Q: The target is a cold-shock protein from Alphaproteobacteria: MSYNGIDDEPGDLREIEGVVKWFNTVKGFGFVTPSDGSNDAFLHLSVLRDAGYSTLQPGVTISCMVSSRSKGLQVTRILQVDESTAEPAPQPSSRNASQVAEPVGPASDFVDATVKWFNADKGYGFVCQVDKERDVFIHMVTLRRSGVRELEAGQTVKVRIAEGPKGPQATEICT

The starting minibinder is: SPMSDKELKKALTKSINDMVENYLIDEGLKKEIKKMLLKDAKKLLKTGGKYAAKRMILMGASIVDIIYFMVEYVENQ

The two are predicted to dock like this:
């Protein structure tokens, strides 16, 4: 947030480079992960608009001024933006469903997983396993092939998992 | 479930309060962000998203990750 009250006192300001973790345009805020390993930095829409942006995609690299708060950072001014590092936007269209990389290894037996989230408009989501760092990608095509109409966050499911070129993905799901 | 809905509501409320107090200085902005996120927490509690939120909290997910999940889930309902 870039807030300029009357005689706003500067805190401990420093310049960092960070990567946009996420930004939500409806809520008008998001977070940046500093490259130096510091805690995430809060980014408000007003700071973004002052720099000429209405949003930033996850993965975008920025250089920015931050001030330290009690346990976090707050972006006070954006200095540079490099959108070339943005993460690819997920493709909800059926055309891009054919571009989901096929698994290169054998699928596991069914294992328990919890639905992290599934976005029917985007056509994909993630499930998680206990004590696994990498979420398991699941595409709507897999749901349809498995006879599953929808998933809800927090739902326990059984999935078969195979390694794909972009990480683990579900090849079959049973509710 | 080891966490009740009432306990989840308290944990989400605490996470929202901690985020605004730890990251923001402007009291008007704190109030605005808190109001928006408490409204989302209320919506989440009425949906299946509460089960994922309970699991994330029990697994020690960060405040930022919990808020991200909540915001994205409610927005995509």

All structures and outcomes here are computed predictions, not laboratory measurements. What happens when the first step changes the binder's Pro2 to Ser and Gly48 to Asp?

A: Predicted binding is about the same, so the starting design remains the template, the best design so far. Position 2 has no steady target contact either way. Gly48, in helix 3, grazes target Glu152, Ala153 and Gly154; with Asp48, the pose shifts and that light contact disappears.

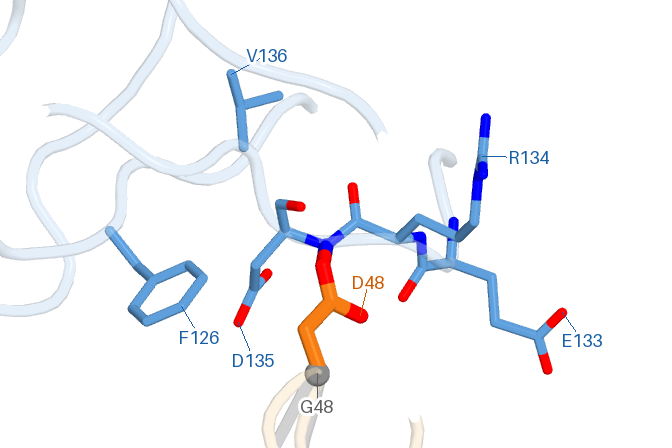
Gly48 to Asp, with the old binder overlaid on the new pose, shows the old residue in gray, the new in orange, and target residues including Glu133, Arg134 and Asp135 in blue. In every panel, a dashed line is a polar contact in that particular model; the description keeps to bonds found in a majority of the models.

Q: What about Met36 to Glu, in the binder's helix 2?

A: It is predicted to impair binding and is dropped. Methionine rests against target Lys27, whereas glutamate forms a salt bridge with it, and the pose shifts. The new charge pair may not repay the loss of nonpolar packing.

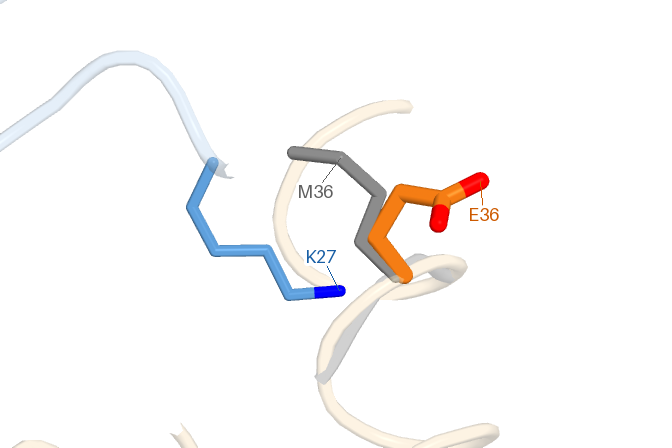
Met36 to Glu is shown beside target Lys27, with the old binder overlaid on the new pose.

Q: And Ala52 to Tyr, in helix 3?

A: The modelled interface improves, and this becomes the template. Alanine touched target Ala153; in a shifted pose, tyrosine lies against target Phe126, Phe137 and Lys166. Its broad ring probably suits this aromatic patch. The binder also gains hydrogen bonds from the Gly48 and Gly49 backbone to target Asp135, and from Tyr51 to target Glu133.

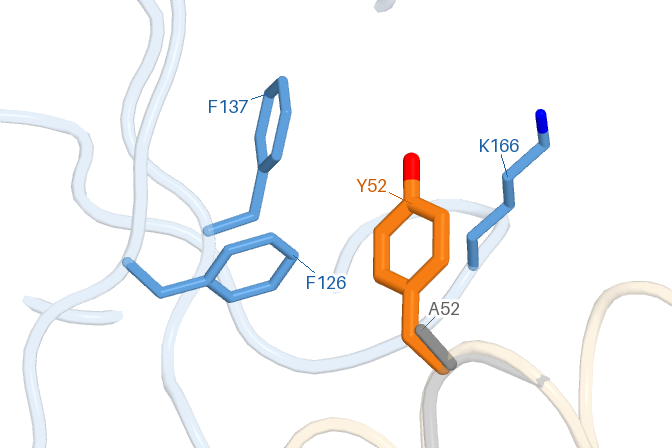
Ala52 to Tyr is shown with target Phe126, Phe137 and Lys166, the old binder overlaid on the new pose.

Q: How do Glu21 to Asp and Arg55 to Lys fare together?

A: They are predicted to impair binding, so neither stays. In helix 3, Arg55 forms a salt bridge with target Glu163 and a hydrogen bond to the backbone of target Pro165. Lysine keeps neither, which may outweigh a new backbone hydrogen bond from binder Asp21 to target Arg69, though the mutations are not separated.

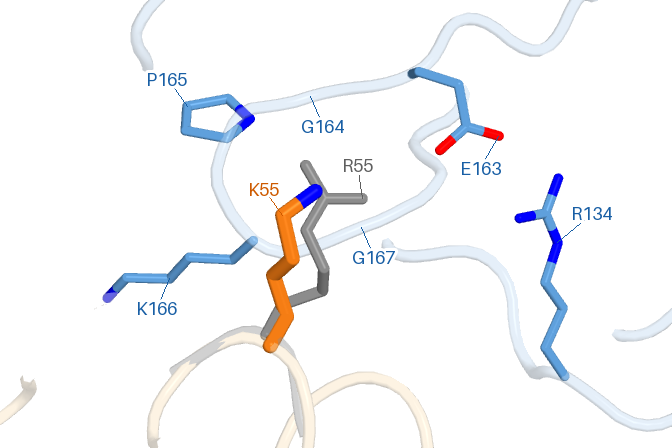
Arg55 to Lys is shown near target Arg134, Glu163, Pro165 and Lys166.

Q: What does Glu72 to Pro do in helix 4?

A: The modelled interface deteriorates sharply, and Glu72 stays. Glutamate makes a hydrogen bond to target Asn24 and a salt bridge with target Lys122. With proline, the binder cannot be placed reliably. Proline lacks the carboxylate for those bonds and probably disrupts the helix too.

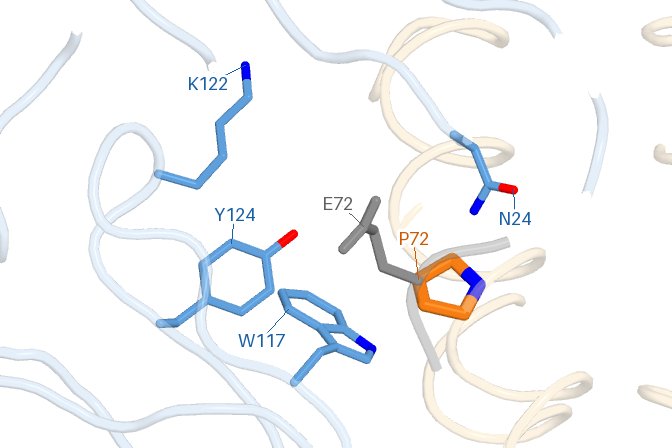
Glu72 to Pro is shown with target Asn24, Trp117, Lys122 and Tyr124.

Q: And Asn22 to Gln, in helix 1?

A: Predicted binding is essentially unchanged, and the template stands. Both residues lean on target Lys71 and share a backbone hydrogen bond with target Gly72. A bond between backbones plausibly tolerates a longer side chain.

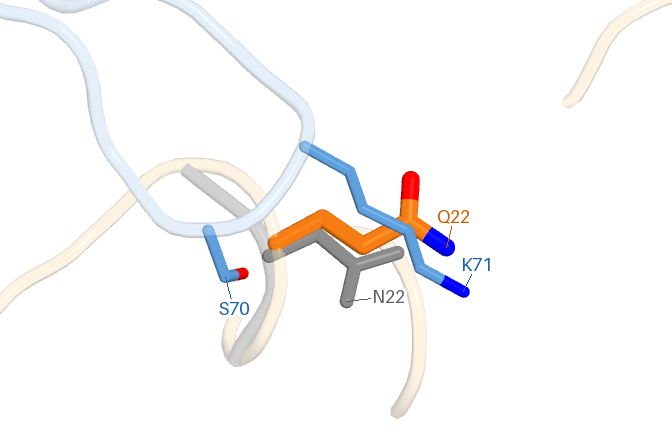
Asn22 to Gln is shown beside target Ser70 and Lys71.

Q: What comes of pairing Asn22 to Asp with Val71 to Ile?

A: This step is predicted to improve binding, and both mutations enter the template. Asp22 keeps the same contacts as asparagine. In helix 4, Val71 touched target Asn24 and Lys27, and the larger isoleucine also reaches target Trp22 and Phe29. That added packing is a plausible cause, although neither mutation is tested alone. Meanwhile, binder Arg55 loses its salt bridge and binder Ile67 leaves target Phe29.

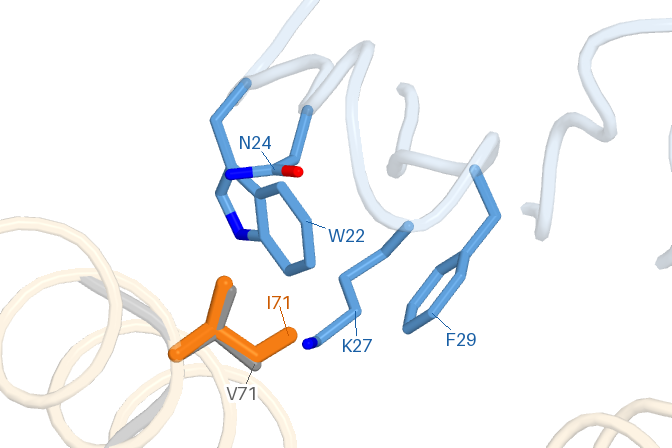
Val71 to Ile is shown among target Trp22, Asn24, Lys27 and Phe29.

Q: How about Phe69 to Met, in helix 4?

A: The modelled interface deteriorates, so Phe69 is kept. Its ring sits against target Phe126, while methionine finds no lasting contact. A flexible chain seems a poor substitute for that ring pairing.

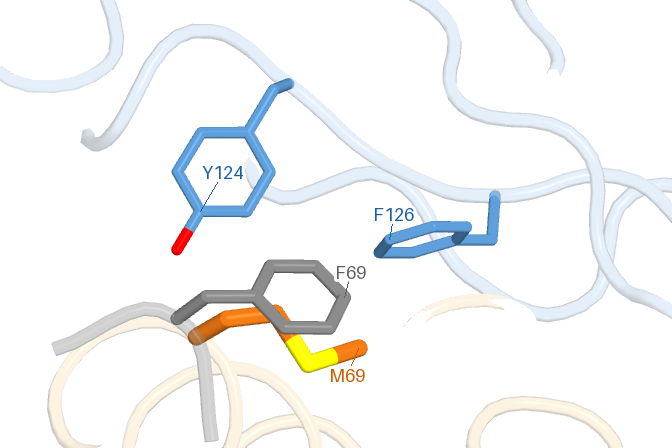
Phe69 to Met is shown with target Tyr124 and Phe126.

Q: And Phe69 to Tyr?

A: That is also predicted to impair binding and is discarded. Tyrosine still meets target Phe126, so the contacts do not explain the loss. Its hydroxyl may be awkward to accommodate here.

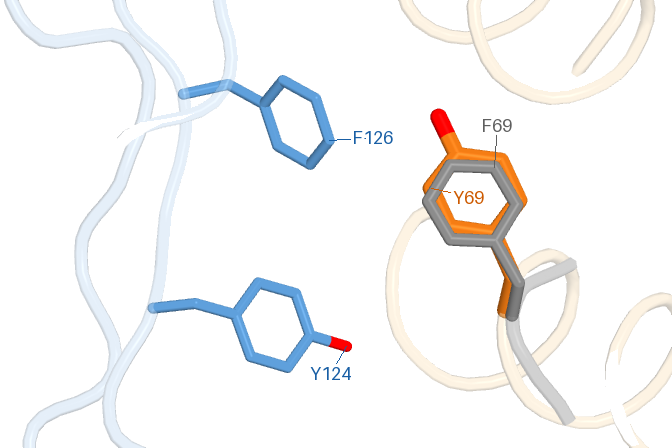
Phe69 to Tyr is shown with target Tyr124 and Phe126.

Q: What follows from Asp40 to Leu, in helix 2?

A: The modelled interface deteriorates, and Asp40 remains. Leucine touches target Lys27 but cannot reproduce aspartate's salt bridge, suggesting that charge matters here. Other contacts rearrange too: binder Met36 gains target Phe29, for example, while binder Met19 loses target Phe31.

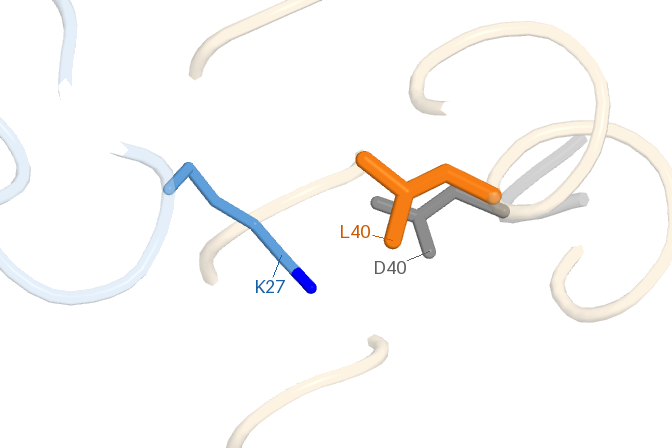
Asp40 to Leu is shown beside target Lys27.

Q: What if the binder goes from Tyr52 to Ala again?

A: The reversal is predicted to impair binding, so tyrosine stays. Alanine gives up the packing against target Phe126, Phe137 and Lys166, and polar links from binder Gly49, Glu72 and Tyr73 also vanish. This supports the idea that the ring anchors the surrounding interface.

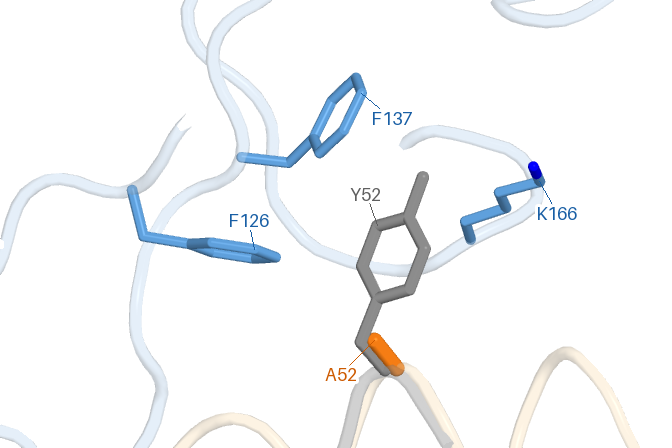
Tyr52 to Ala is shown with target Phe126, Phe137 and Lys166.

Q: What about two loop mutations, Ile25 to Lys and Gln77 to Ile?

A: The modelled interface holds about level, and neither is adopted. Lys25 preserves the packing against target Arg69 and adds a salt bridge to target Asp8, but brings a positive charge near that arginine, so the effects may cancel. Binder position 77 only brushes the target in either form.

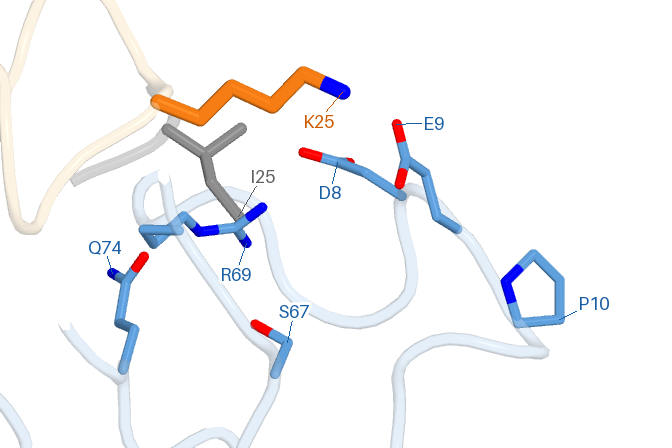
Ile25 to Lys is shown with target residues including Asp8, Arg69 and Gln74.

Q: And Leu29 to Ile together with Asp65 to Thr?

A: The pair is predicted to impair binding severely and is rejected. In helix 2, either residue at position 29 contacts target His44. In helix 4, Thr65 loses aspartate's salt bridge to target Lys21. That is the visible loss, but both new residues also branch near the backbone, which helices tend to disfavor, so neither can take the blame alone.

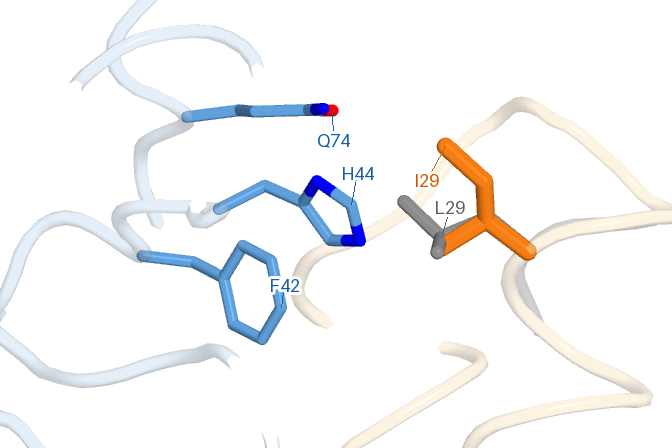
Leu29 to Ile is shown near target Phe42, His44 and Gln74.

Q: How does Asp65 to Thr do alongside Phe69 to Tyr?

A: The modelled interface deteriorates, leaving the template as it is. The salt bridge to target Lys21 is again missing, while Tyr69 still touches target Phe126. Since Tyr69 is unfavorable by itself, threonine's share is unclear.

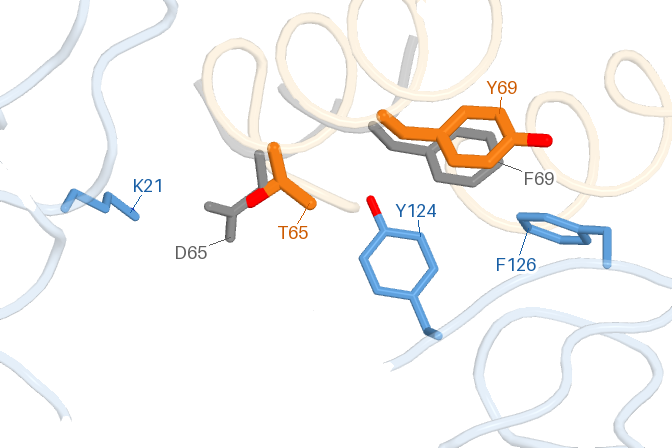
Phe69 to Tyr and Asp65 to Thr are shown with target Lys21, Tyr124 and Phe126.

Q: What does Ile25 to Ser do?

A: It is predicted to impair binding, and isoleucine is retained. Serine stays against target Arg69 and even adds hydrogen bonds to target Gln74, so the contacts give no clear reason. As lysine was tolerated in a paired step, this position may prefer a larger side chain with more hydrocarbon surface.

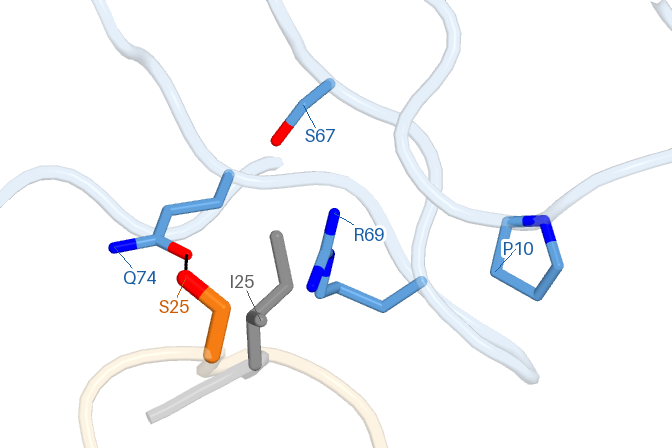
Ile25 to Ser is shown with target Pro10, Ser67, Arg69 and Gln74.

Q: And Ile25 to Ser combined with Phe69 to Tyr?

A: The modelled interface deteriorates, as with each alone, and neither is kept. Their contacts with target Arg69 and Phe126 persist, but binder Tyr73 loses its hydrogen bond to target Lys116, which may contribute.

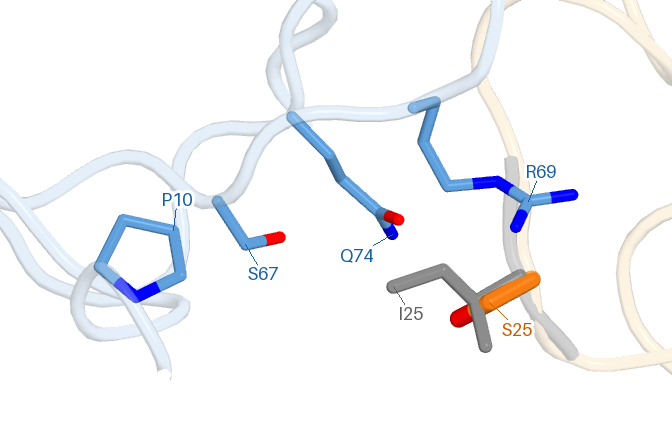
Ile25 to Ser, from the paired step, is shown with target Pro10, Ser67, Arg69 and Gln74.

Q: What happens with Asp65 to Thr and Ile71 to Gly?

A: Together they are predicted to impair binding, so the template is unchanged. Thr65 only skims target Lys21, and Gly71 loses target Trp22 and Phe29 while scarcely reaching target Asn24 and Lys27. Glycine may also loosen helix 4. New contacts from binder Tyr51 and Tyr52 apparently do not compensate.

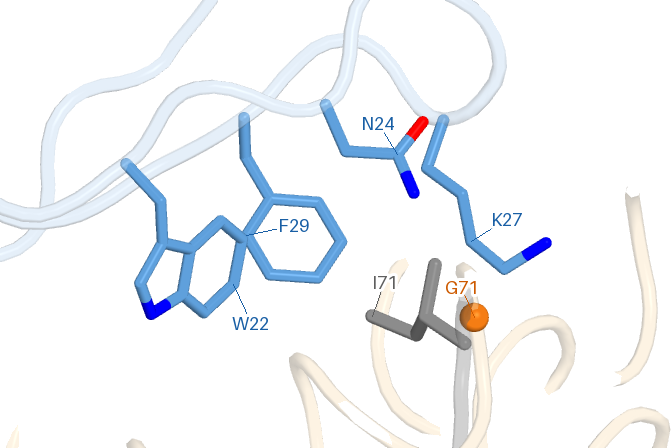
Ile71 to Gly is shown among target Trp22, Asn24, Lys27 and Phe29.

Q: Which design comes out best overall?

A: The template carrying Asn22 to Asp, Ala52 to Tyr and Val71 to Ile. Its interface is modelled with confidence, and its predicted binding is far better than the starting design's. Its sequence is: SPMSDKELKKALTKSINDMVEDYLIDEGLKKEIKKMLLKDAKKLLKTGGKYYAKRMILMGASIVDIIYFMIEYVENQ

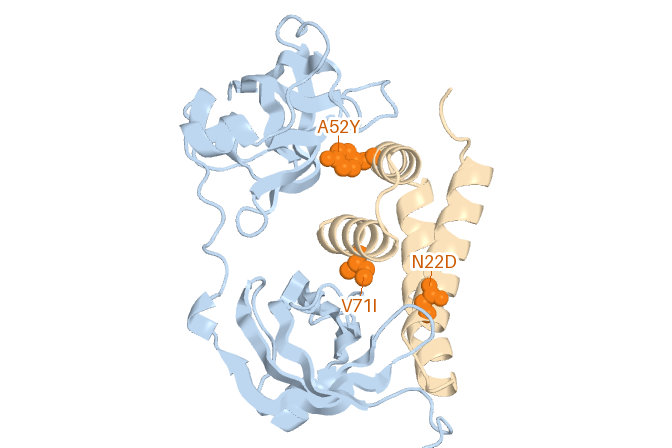
The whole final complex shows the target in pale blue and the binder in pale orange, with the changed side chains Asp22, Tyr52 and Ile71 as orange spheres.

Q: So what does this target want from a binder?

A: The predictions favor nonpolar cover for two aromatic patches. On one, binder Met19, Tyr23, Ile33, Val64 and Ile71 cover target Trp22, Phe29, Phe31 and Phe42, with a bulky aliphatic residue apparently suiting position 71. On the other, binder Tyr52, Phe69 and Tyr73 meet target Trp117, Phe126 and Phe137. The clearest preferences are for tyrosine over alanine at 52, and phenylalanine over methionine or tyrosine at 69.

Around those patches, the predictions favor acidic binder residues facing target lysines: Asp40 with Lys27 and, less cleanly tested, Asp65 with Lys21 and Glu72 with Lys122. They also support keeping binder Met36, Ile25 and, tentatively, Leu29 and Arg55. They argue against proline at 72, probably against glycine at 71, and against trading a nonpolar side chain for a polar one merely to add a bond, as with glutamate at 36 or serine at 25.